# Reshaping a minibinder for a DNA-binding protein

The target was a DNA-binding protein, or possibly one domain of it. Its binding site combined a helical face bearing aromatic and basic side chains with neighboring strands and loops.

Target sequence: MRLEAEFTSEPFHGEGSPPEHAVAARDAAAEAGLDTDFGPLGTLARGEAKELLEALPAIAKAALEGGATRVTLQLRRADDPGSAPVVELNDALARLIADVERELGAKLGDLDRAGKQRAVRLLRERGAFGLRKSVSSVADALGVTRFTVYNYLNREAD

The starting design was a three-helix minibinder of 63 residues: SIERIIRRLRRTFRRALRRGASKDELYDLVFEFYRYAYRRGLEDDPRLRRAFYKYFSRIDPVQ

A model of the two together, with the target as the first chain:
Amino acid sequence: MRLEAEFTSEPFHGEGSPPEHAVAARDAAAEAGLDTDFGPLGTLARGEAKELLEALPAIAKAALEGGATRVTLQLRRADDPGSAPVVELNDALARLIADVERELGAKLGDLDRAGKQRAVRLLRERGAFGLRKSVSSVADALGVTRFTVYNYLNREAD
Amino acid sequence: SIERIIRRLRRTFRRALRRGASKDELYDLVFEFYRYAYRRGLEDDPRLRRAFYKYFSRIDPVQ
Repeated sequence: MRLEAEFTSEPFHGEGSPPEHAVAARDAAAEAGLDTDFGPLGTLARGEAKELLEALPAIAKAALEGGATRVTLQLRRADDPGSAPVVELNDALARLIADVERELGAKLGDLDRAGKQRAVRLLRERGAFGLRKSVSSVADALGVTRFTVYNYLNREAD
Repeated sequence: SIERIIRRLRRTFRRALRRGASKDELYDLVFEFYRYAYRRGLEDDPRLRRAFYKYFSRIDPVQ
């Protein structure tokens, strides 16, 4: 079972460089052998459940010792249901798209405008836009711009 | 907090512009902030929606 953890530590710095506590948390995740992705708002770590769960105390400790006053962790299962050994994020998105295409009866690119809006709503509800580069991939599949995908996402907020 | 996300987006976007970031890089940057908010259920906040729309419009102002 593979897990994905996103951890964010506060306070955020105002200018440019990441806070020492955020860097310390990233470094602790990397030292534990996790696949890490350091972003402007936090660190995404991926790995096998045993390794990731065992690393969480050290990551939290590193953030707190580095000066964090709050550490937030979101933990999710990131398992691929087991069809292809390709990069998991790309496969997960491809499966979500294929499921939507099956439900709507057409490839995303073949849908009319209302169908494309519905497809984006379904993908949003199913977690697709929590994946890296998902908006670009969905835009390509729909045959629209990334800005158009964002506009579709925005229309569903009422 | 929402205001902290917006402040960090603004600063990160300005730094990327100063570095000469491409249109694709700027989209990727703003969408990382969208993804962060989305994973936390914050993507529908009116202040965030306005901020995202503002920065997307600056990247692609009707081109």

All structures and binding effects here were computed, not measured, and may be mistaken. At each step, a script mutated the best design so far, called the working design.

## Step 1: T12N/Y34H/F56Y

In binder helix 1, T12 grazed target P40. Y34 in helix 2 lay against target Y150 and L153, and F56 in helix 3 against target F147 and Y150. In the prediction, T12N/Y34H/F56Y badly underperformed the starting design and was dropped.

The variant could not be placed reliably. The smaller, more polar histidine may have suited that hydrophobic patch poorly, though its effect was not isolated.

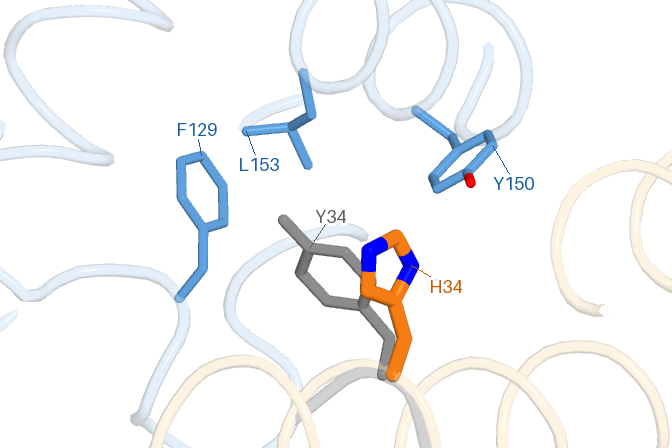
Y34H overlaid on the earlier pose, with the old side chain gray, the new one orange, and target F129, Y150 and L153 blue. Dashes in these pictures mark polar contacts in a single prediction; the text counts only contacts that most of the models share.

## Step 2: R11M/F52L

Binder R11 in helix 1 touched target G14, while F52 in helix 3 met target Y150. Applied to this binder, R11M/F52L was predicted to be roughly neutral for binding, and was not kept.

Both replacements preserved those contacts, suggesting that aliphatic side chains could supply similar packing.

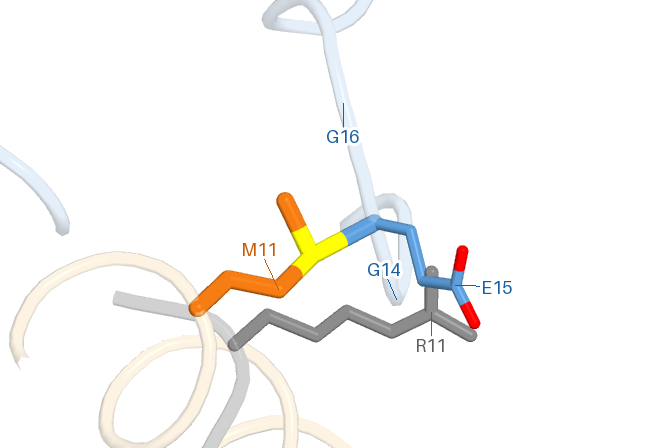
R11M beside target G14, E15 and G16.

## Step 3: D44G

D44, in the loop between binder helices 2 and 3, formed a salt bridge with target R124 and touched A157. The computed call for D44G was that binding went up, and it entered the working design.

Glycine made no lasting target contact, so the contacts did not explain the gain. Its backbone freedom may have eased the turn between helices.

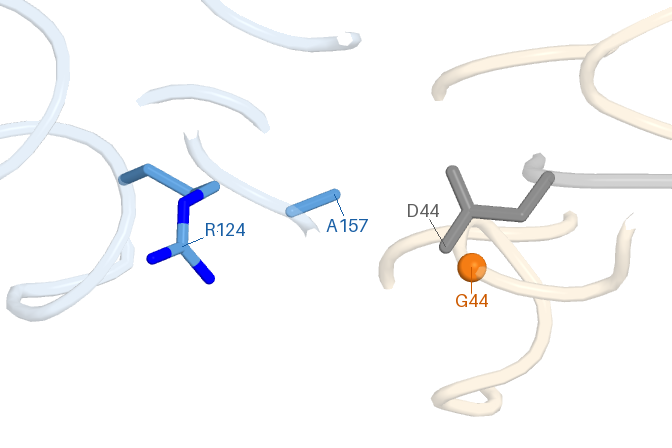
D44G near target R124 and A157.

## Step 4: F31G/F56A/D60E

F31 in binder helix 2 pressed against target V135, R146 and Y150. In helix 3, F56 covered target F147 and Y150, and D60 brushed F147. Predicted affinity after F31G/F56A/D60E stood above that of the working design, so all three were kept.

G31 only skimmed target Y150, A56 retained both partners, and E60 settled against target F147. Binder Y27 and V30 now reached Y150, and Y27 hydrogen-bonded to the F147 backbone. Removing bulky rings plausibly let the helices fit better around the target's own aromatics.

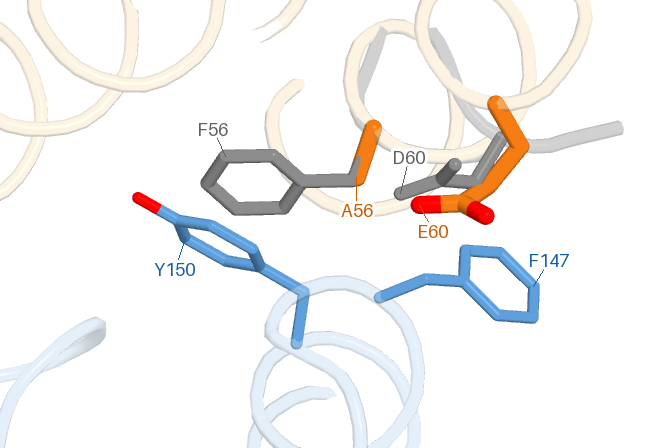
F56A/D60E by target F147 and Y150, with the old binder overlaid on the new pose.

## Step 5: Y27R/R39F/E43R/R49V

Binder Y27 contacted target R146, F147 and Y150, while R39 and E43 formed salt bridges with target D37 and R124, respectively. Binder R49 met target N154, E156 and A157, close to R124. For Y27R/R39F/E43R/R49V, the predicted direction of binding was steeply downward, and the set was discarded.

No dependable pose emerged. Arginines at 27 and 43 would each face a target arginine, so repulsion may have compounded the loss of the tyrosine ring.

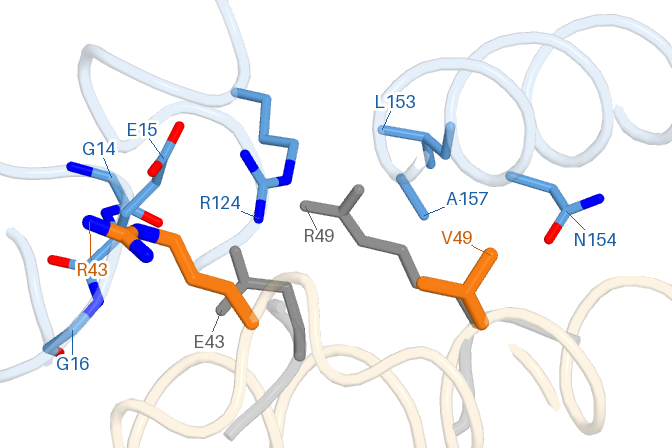
E43R/R49V overlaid on the earlier pose, with target G14, E15, R124, N154 and A157.

## Step 6: R39E/E60K

R39, late in binder helix 2, paired with target D37, and E60 rested on target F147. Against the working design, R39E/E60K fell far short in predicted binding and was rejected.

K60 still met F147, but E39 only grazed target G130. Binder G31 gained a backbone hydrogen bond to target Y150, while Y27 lost its Y150 packing and F147 hydrogen bond. An acid near target D37 may have nudged helix 2 out of place.

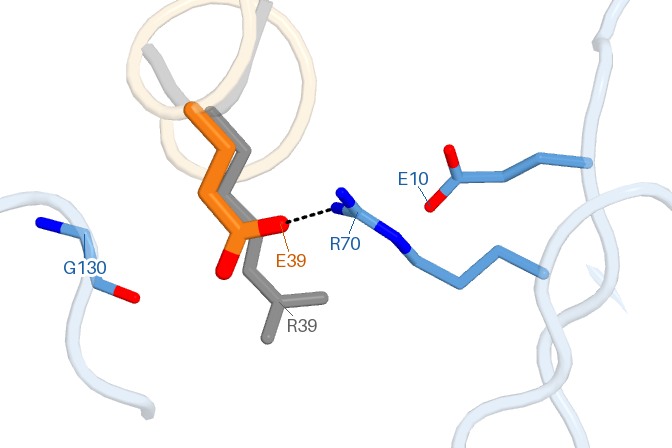
R39E with target E10, R70 and G130, the old binder superposed on the new pose.

## Step 7: D24Q/Y34N/Y38Q/G41L

Along binder helix 2, D24 paired with target R146, Y34 lay on target F129, Y150 and L153, and Y38 hydrogen-bonded to the target backbone at R124 and G127. Binder loop residue G41 had no regular partner. D24Q/Y34N/Y38Q/G41L was predicted to be highly detrimental to binding and was dropped.

Its placement was uncertain. Trading two rings for small amides probably cost hydrophobic packing, and glutamine could not preserve the salt bridge.

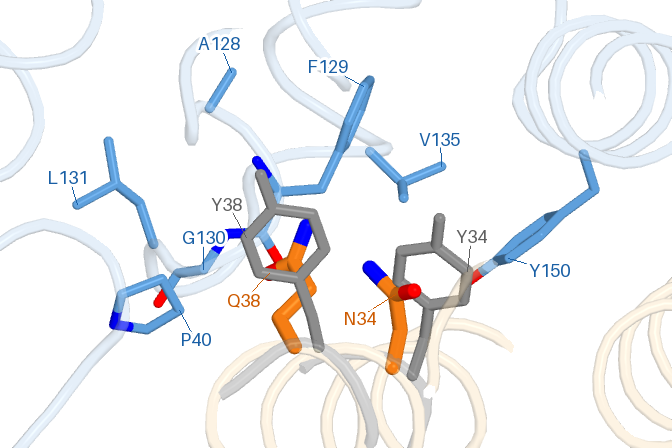
Y34N/Y38Q on the earlier pose, near target P40, F129, G130 and Y150.

## Step 8: R35Y/E43W/G44S/R49E

Binder R35 ran along target G130, L131 and R132. Binder E43 paired with target R124, which G44 grazed, and R49 touched target N154, E156 and A157. The call for R35Y/E43W/G44S/R49E was that modelled binding went down, so the working design stayed.

Y35 kept the same packing, W43 reached target G14 and E15, S44 had no stable contact, and E49 took over the R124 salt bridge. These contacts did not readily explain the decline, though losing the loop glycine might have contributed.

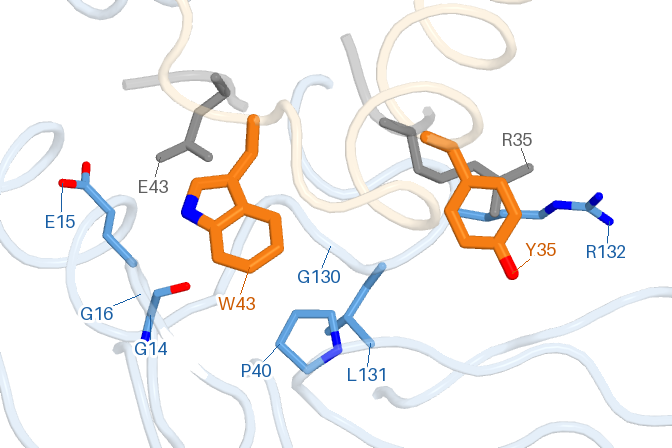
R35Y/E43W with target G14, E15, G130, L131 and R132.

## Step 9: I5L/E43D

I5 in binder helix 1 had no consistent partner, and E43 formed its salt bridge with target R124. Expected affinity after I5L/E43D exceeded that of the working design, and both mutations were carried forward.

L5 reached target L41, while the shorter D43 preserved the bridge. Binder R8 and R15 gained packing against target F12 and E15, respectively, suggesting a better seated helix 1. Either mutation could have been responsible.

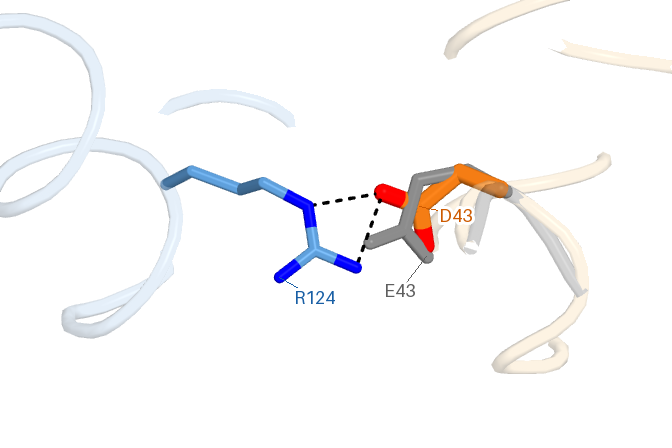
E43D beside target R124, with the old binder placed on the new pose.

## Step 10: Y27N

Y27 in binder helix 2 lay against target R146 and Y150 and hydrogen-bonded to the F147 backbone. With Y27N, predicted binding headed sharply downward, so tyrosine stayed.

Asparagine retained only the R146 contact. The pose shifted, and binder helix 1 lost contacts with target E10 and L41. This lone mutation suggested that tyrosine's long aromatic side chain helped position the whole binder.

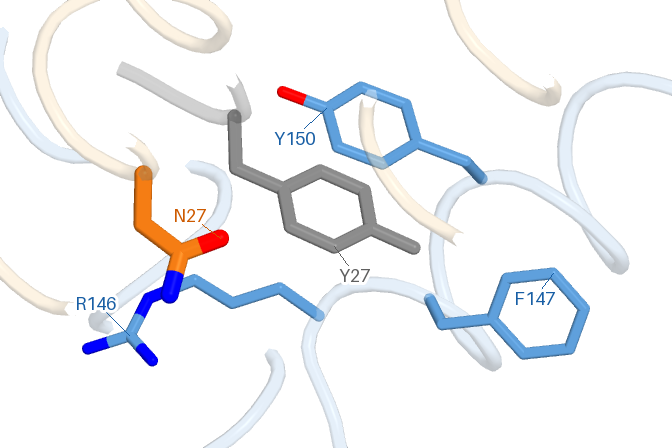
Y27N beside target R146, F147 and Y150.

## Step 11: R8Q/R11E/Y27L

Binder R8 touched target F12 and L41 and hydrogen-bonded to the P40 backbone. R11 skimmed target G14, and Y27 held target R146, F147 and Y150. R8Q/R11E/Y27L was computed to underperform the working design and was set aside.

Q8 kept F12 and hydrogen-bonded to target E10, E11 had no lasting partner, and L27 touched only R146. Leucine thus missed the same contacts as asparagine, hinting that hydrophobicity alone could not replace tyrosine.

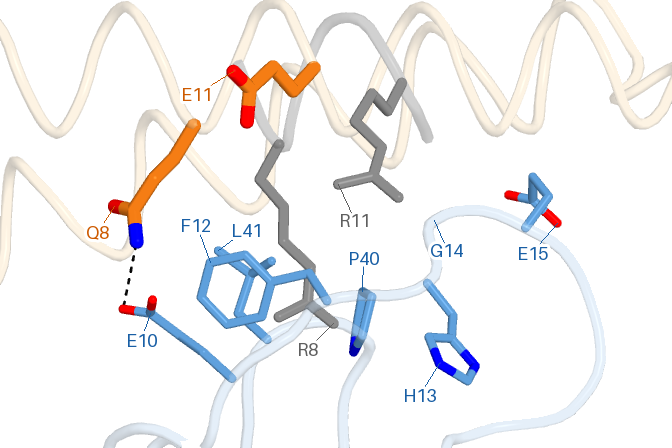
R8Q/R11E near target E10, F12, G14, P40 and L41.

## Step 12: R18E/Y27L/L29K/Y53F

Binder R18 paired with target E15, Y27 spanned target R146, F147 and Y150, L29 brushed target P40, and Y53 covered target F147, N151 and N154. Applied together, R18E/Y27L/L29K/Y53F was predicted to harm binding severely and was rejected.

No trustworthy pose was found. Charge reversal opposite E15 may have added to the cost of removing Y27.

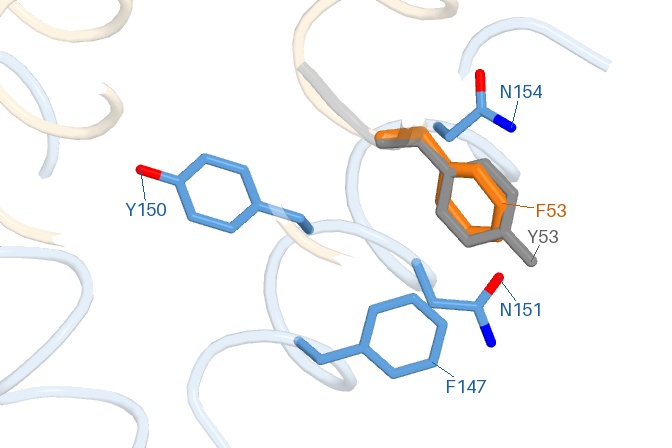
Y53F overlaid on the earlier pose, with target F147, Y150, N151 and N154.

## Step 13: T12S/R39L/K54E

Binder T12 and K54 lacked stable contacts. R39 paired with target E4 and hydrogen-bonded to G130 and R76, though the latter shared its charge. The predicted call for T12S/R39L/K54E was essentially flat binding, and it was not adopted.

S12 grazed target P40, L39 rested on G130, and E54 stayed free. Position 39 apparently did not need a charge, although a new bridge from binder R35 to target E6 may have compensated.

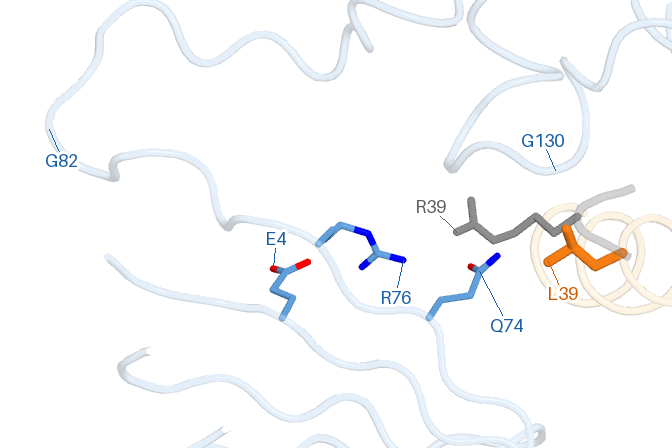
R39L among target E4, Q74, R76 and G130.

## Step 14: R8Q/R35D/Y38A/S57W

Binder R8 met target F12, P40 and L41, while R35 paired with target D37 and lay along G130 to R132. Y38 contacted target R124, G127, F129 and G130, and S57 touched target F147. Modelled affinity after R8Q/R35D/Y38A/S57W stood about level with that of the working design, which was retained.

Q8, A38 and W57 touched target F12, F129 and F147, respectively. D35 hydrogen-bonded to target S134 and the K133 backbone. An acid beside this basic loop may have offset the contacts lost with Y38.

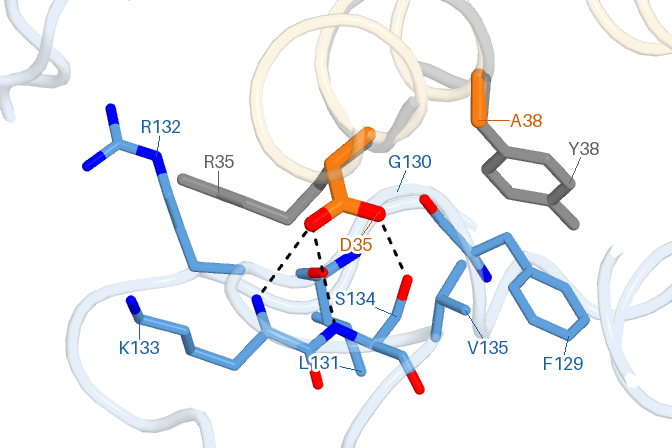
R35D/Y38A along target F129, L131, R132, K133 and S134.

## Step 15: Y38F/R39L/R50K/Y53Q

Binder Y38 hydrogen-bonded to the target backbone at R124 and G127, and R39 engaged target E4, R76 and G130. In helix 3, R50 brushed target N154, and Y53 lay on target F147, N151 and N154. For Y38F/R39L/R50K/Y53Q, the predicted direction of binding was upward, and all four were kept.

F38 preserved the ring's packing without those hydrogen bonds, L39 rested on G130, and K50 had no regular partner. Q53 hydrogen-bonded to N151 and N154, plausibly a better match for two amides, though no mutation could be credited alone.

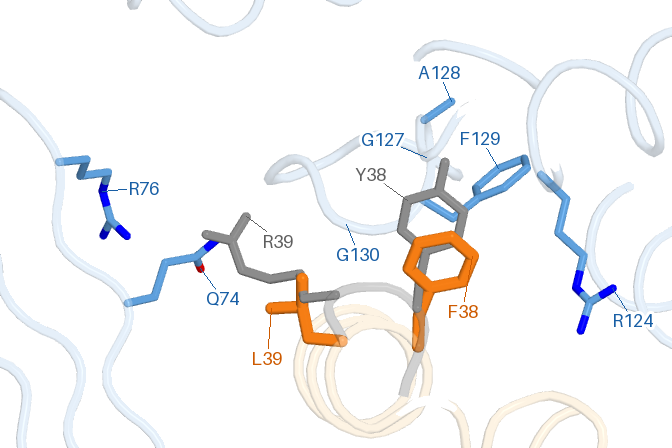
Y38F/R39L with target R76, R124, G127, F129 and G130.

## Step 16: Y34F/R40H/F52I

Binder Y34 sat on target F129, Y150 and L153, R40 paired with target E10 beside R70, and F52 touched target Y150. In predicted binding, Y34F/R40H/F52I trailed the working design by a wide margin and was dropped.

F34 and I52 kept their partners, while H40 traded the salt bridge for hydrogen bonds to target R70 and T72. That trade may have been costly, as may the loss of binder Y27's hydrogen bond to target F147.

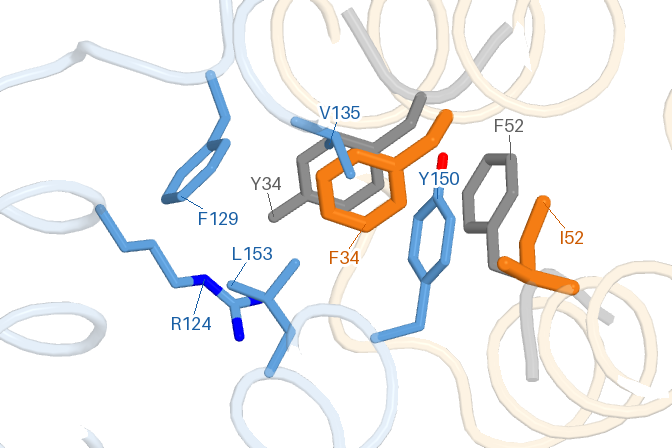
Y34F/F52I against target F129, Y150 and L153.

## Step 17: V30L/Y36H

In binder helix 2, V30 touched target Y150, while Y36 lay across target T8, F12 and T72 and hydrogen-bonded to E10. On this binder, V30L/Y36H was predicted to be detrimental to binding and was not kept.

L30 still met Y150. H36 hydrogen-bonded to target E6 and touched T8 and L41, but left F12 and T72. The smaller ring perhaps covered the strands less effectively.

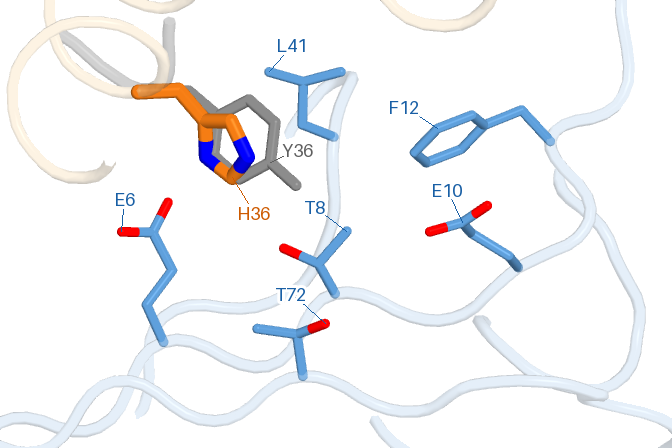
Y36H among target E6, T8, E10, F12, L41 and T72.

## Step 18: R35S/Y36L/A56M

Binder R35 linked target E6 and Q74 with the G130 to R132 loop. Y36 contacted target T8, E10, F12 and T72, and A56 nestled against target F147 and Y150. The computed call for R35S/Y36L/A56M was that binding fell steeply, and it was discarded.

The variant had no reliable placement. Lost strand contacts were one possible cause, and renewed crowding at position 56 another.

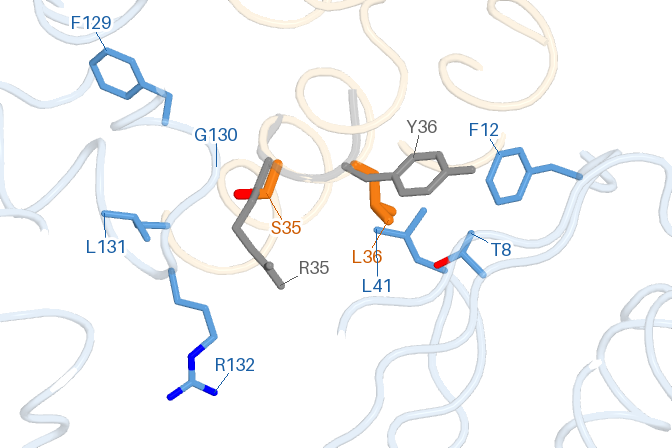
R35S/Y36L on the earlier pose, near target T8, F12, G130, L131 and R132.

## Step 19: K54F

K54 in binder helix 3 made no persistent target contact. Predicted affinity after K54F stood below that of the working design, so lysine stayed.

Phenylalanine found no partner either, leaving no direct explanation. Binder V30 lost target Y150 and Y36 lost target T72, which hinted at an indirect change in fit.

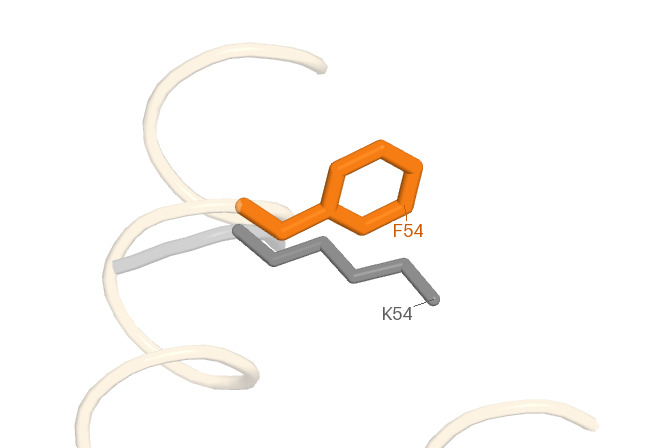
K54F, with no target residue close enough to draw.

## The resulting design

The best design came from step 15 and was predicted to bind far better than the start, with a confidently modelled interface. It carried I5L/F31G/Y38F/R39L/E43D/D44G/R50K/Y53Q/F56A/D60E.

Final sequence: SIERLIRRLRRTFRRALRRGASKDELYDLVGEFYRYAFLRGLDGDPRLRKAFQKYASRIEPVQ

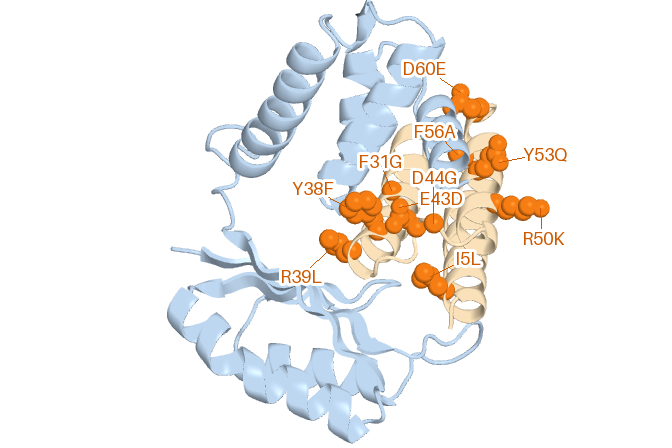
The final complex, with the target pale blue, the binder pale orange, and side chains that differ from the start as orange spheres.

## What this target wants from a binder

The predictions favored a close fit around target F147 and Y150. Tyrosine at binder position 27 had the clearest support, accompanied by hydrophobic packing from V30, Y34 and F52. Small residues at 31 and 56 were favored as a set with E60.

Around that patch, the favored design matched charges and polar groups: binder D24, D28 and D43 faced target R146, K133 and R124, and Q53 met target N151 and N154. Across the strands, binder R35 and R40 paired with target E6 and E10, with the Y36 ring alongside. Nonpolar F38 and L39 covered the target's G130 loop, helix 1 rested on target F12 and P40, and glycine was preferred at binder position 44.

The predictions argued against shrinking binder Y27 or putting phenylalanine at 54. Replacing Y34 or Y36, or introducing an acid at 39 or a base at 43, also looked unfavorable, although those changes were only tried alongside other mutations.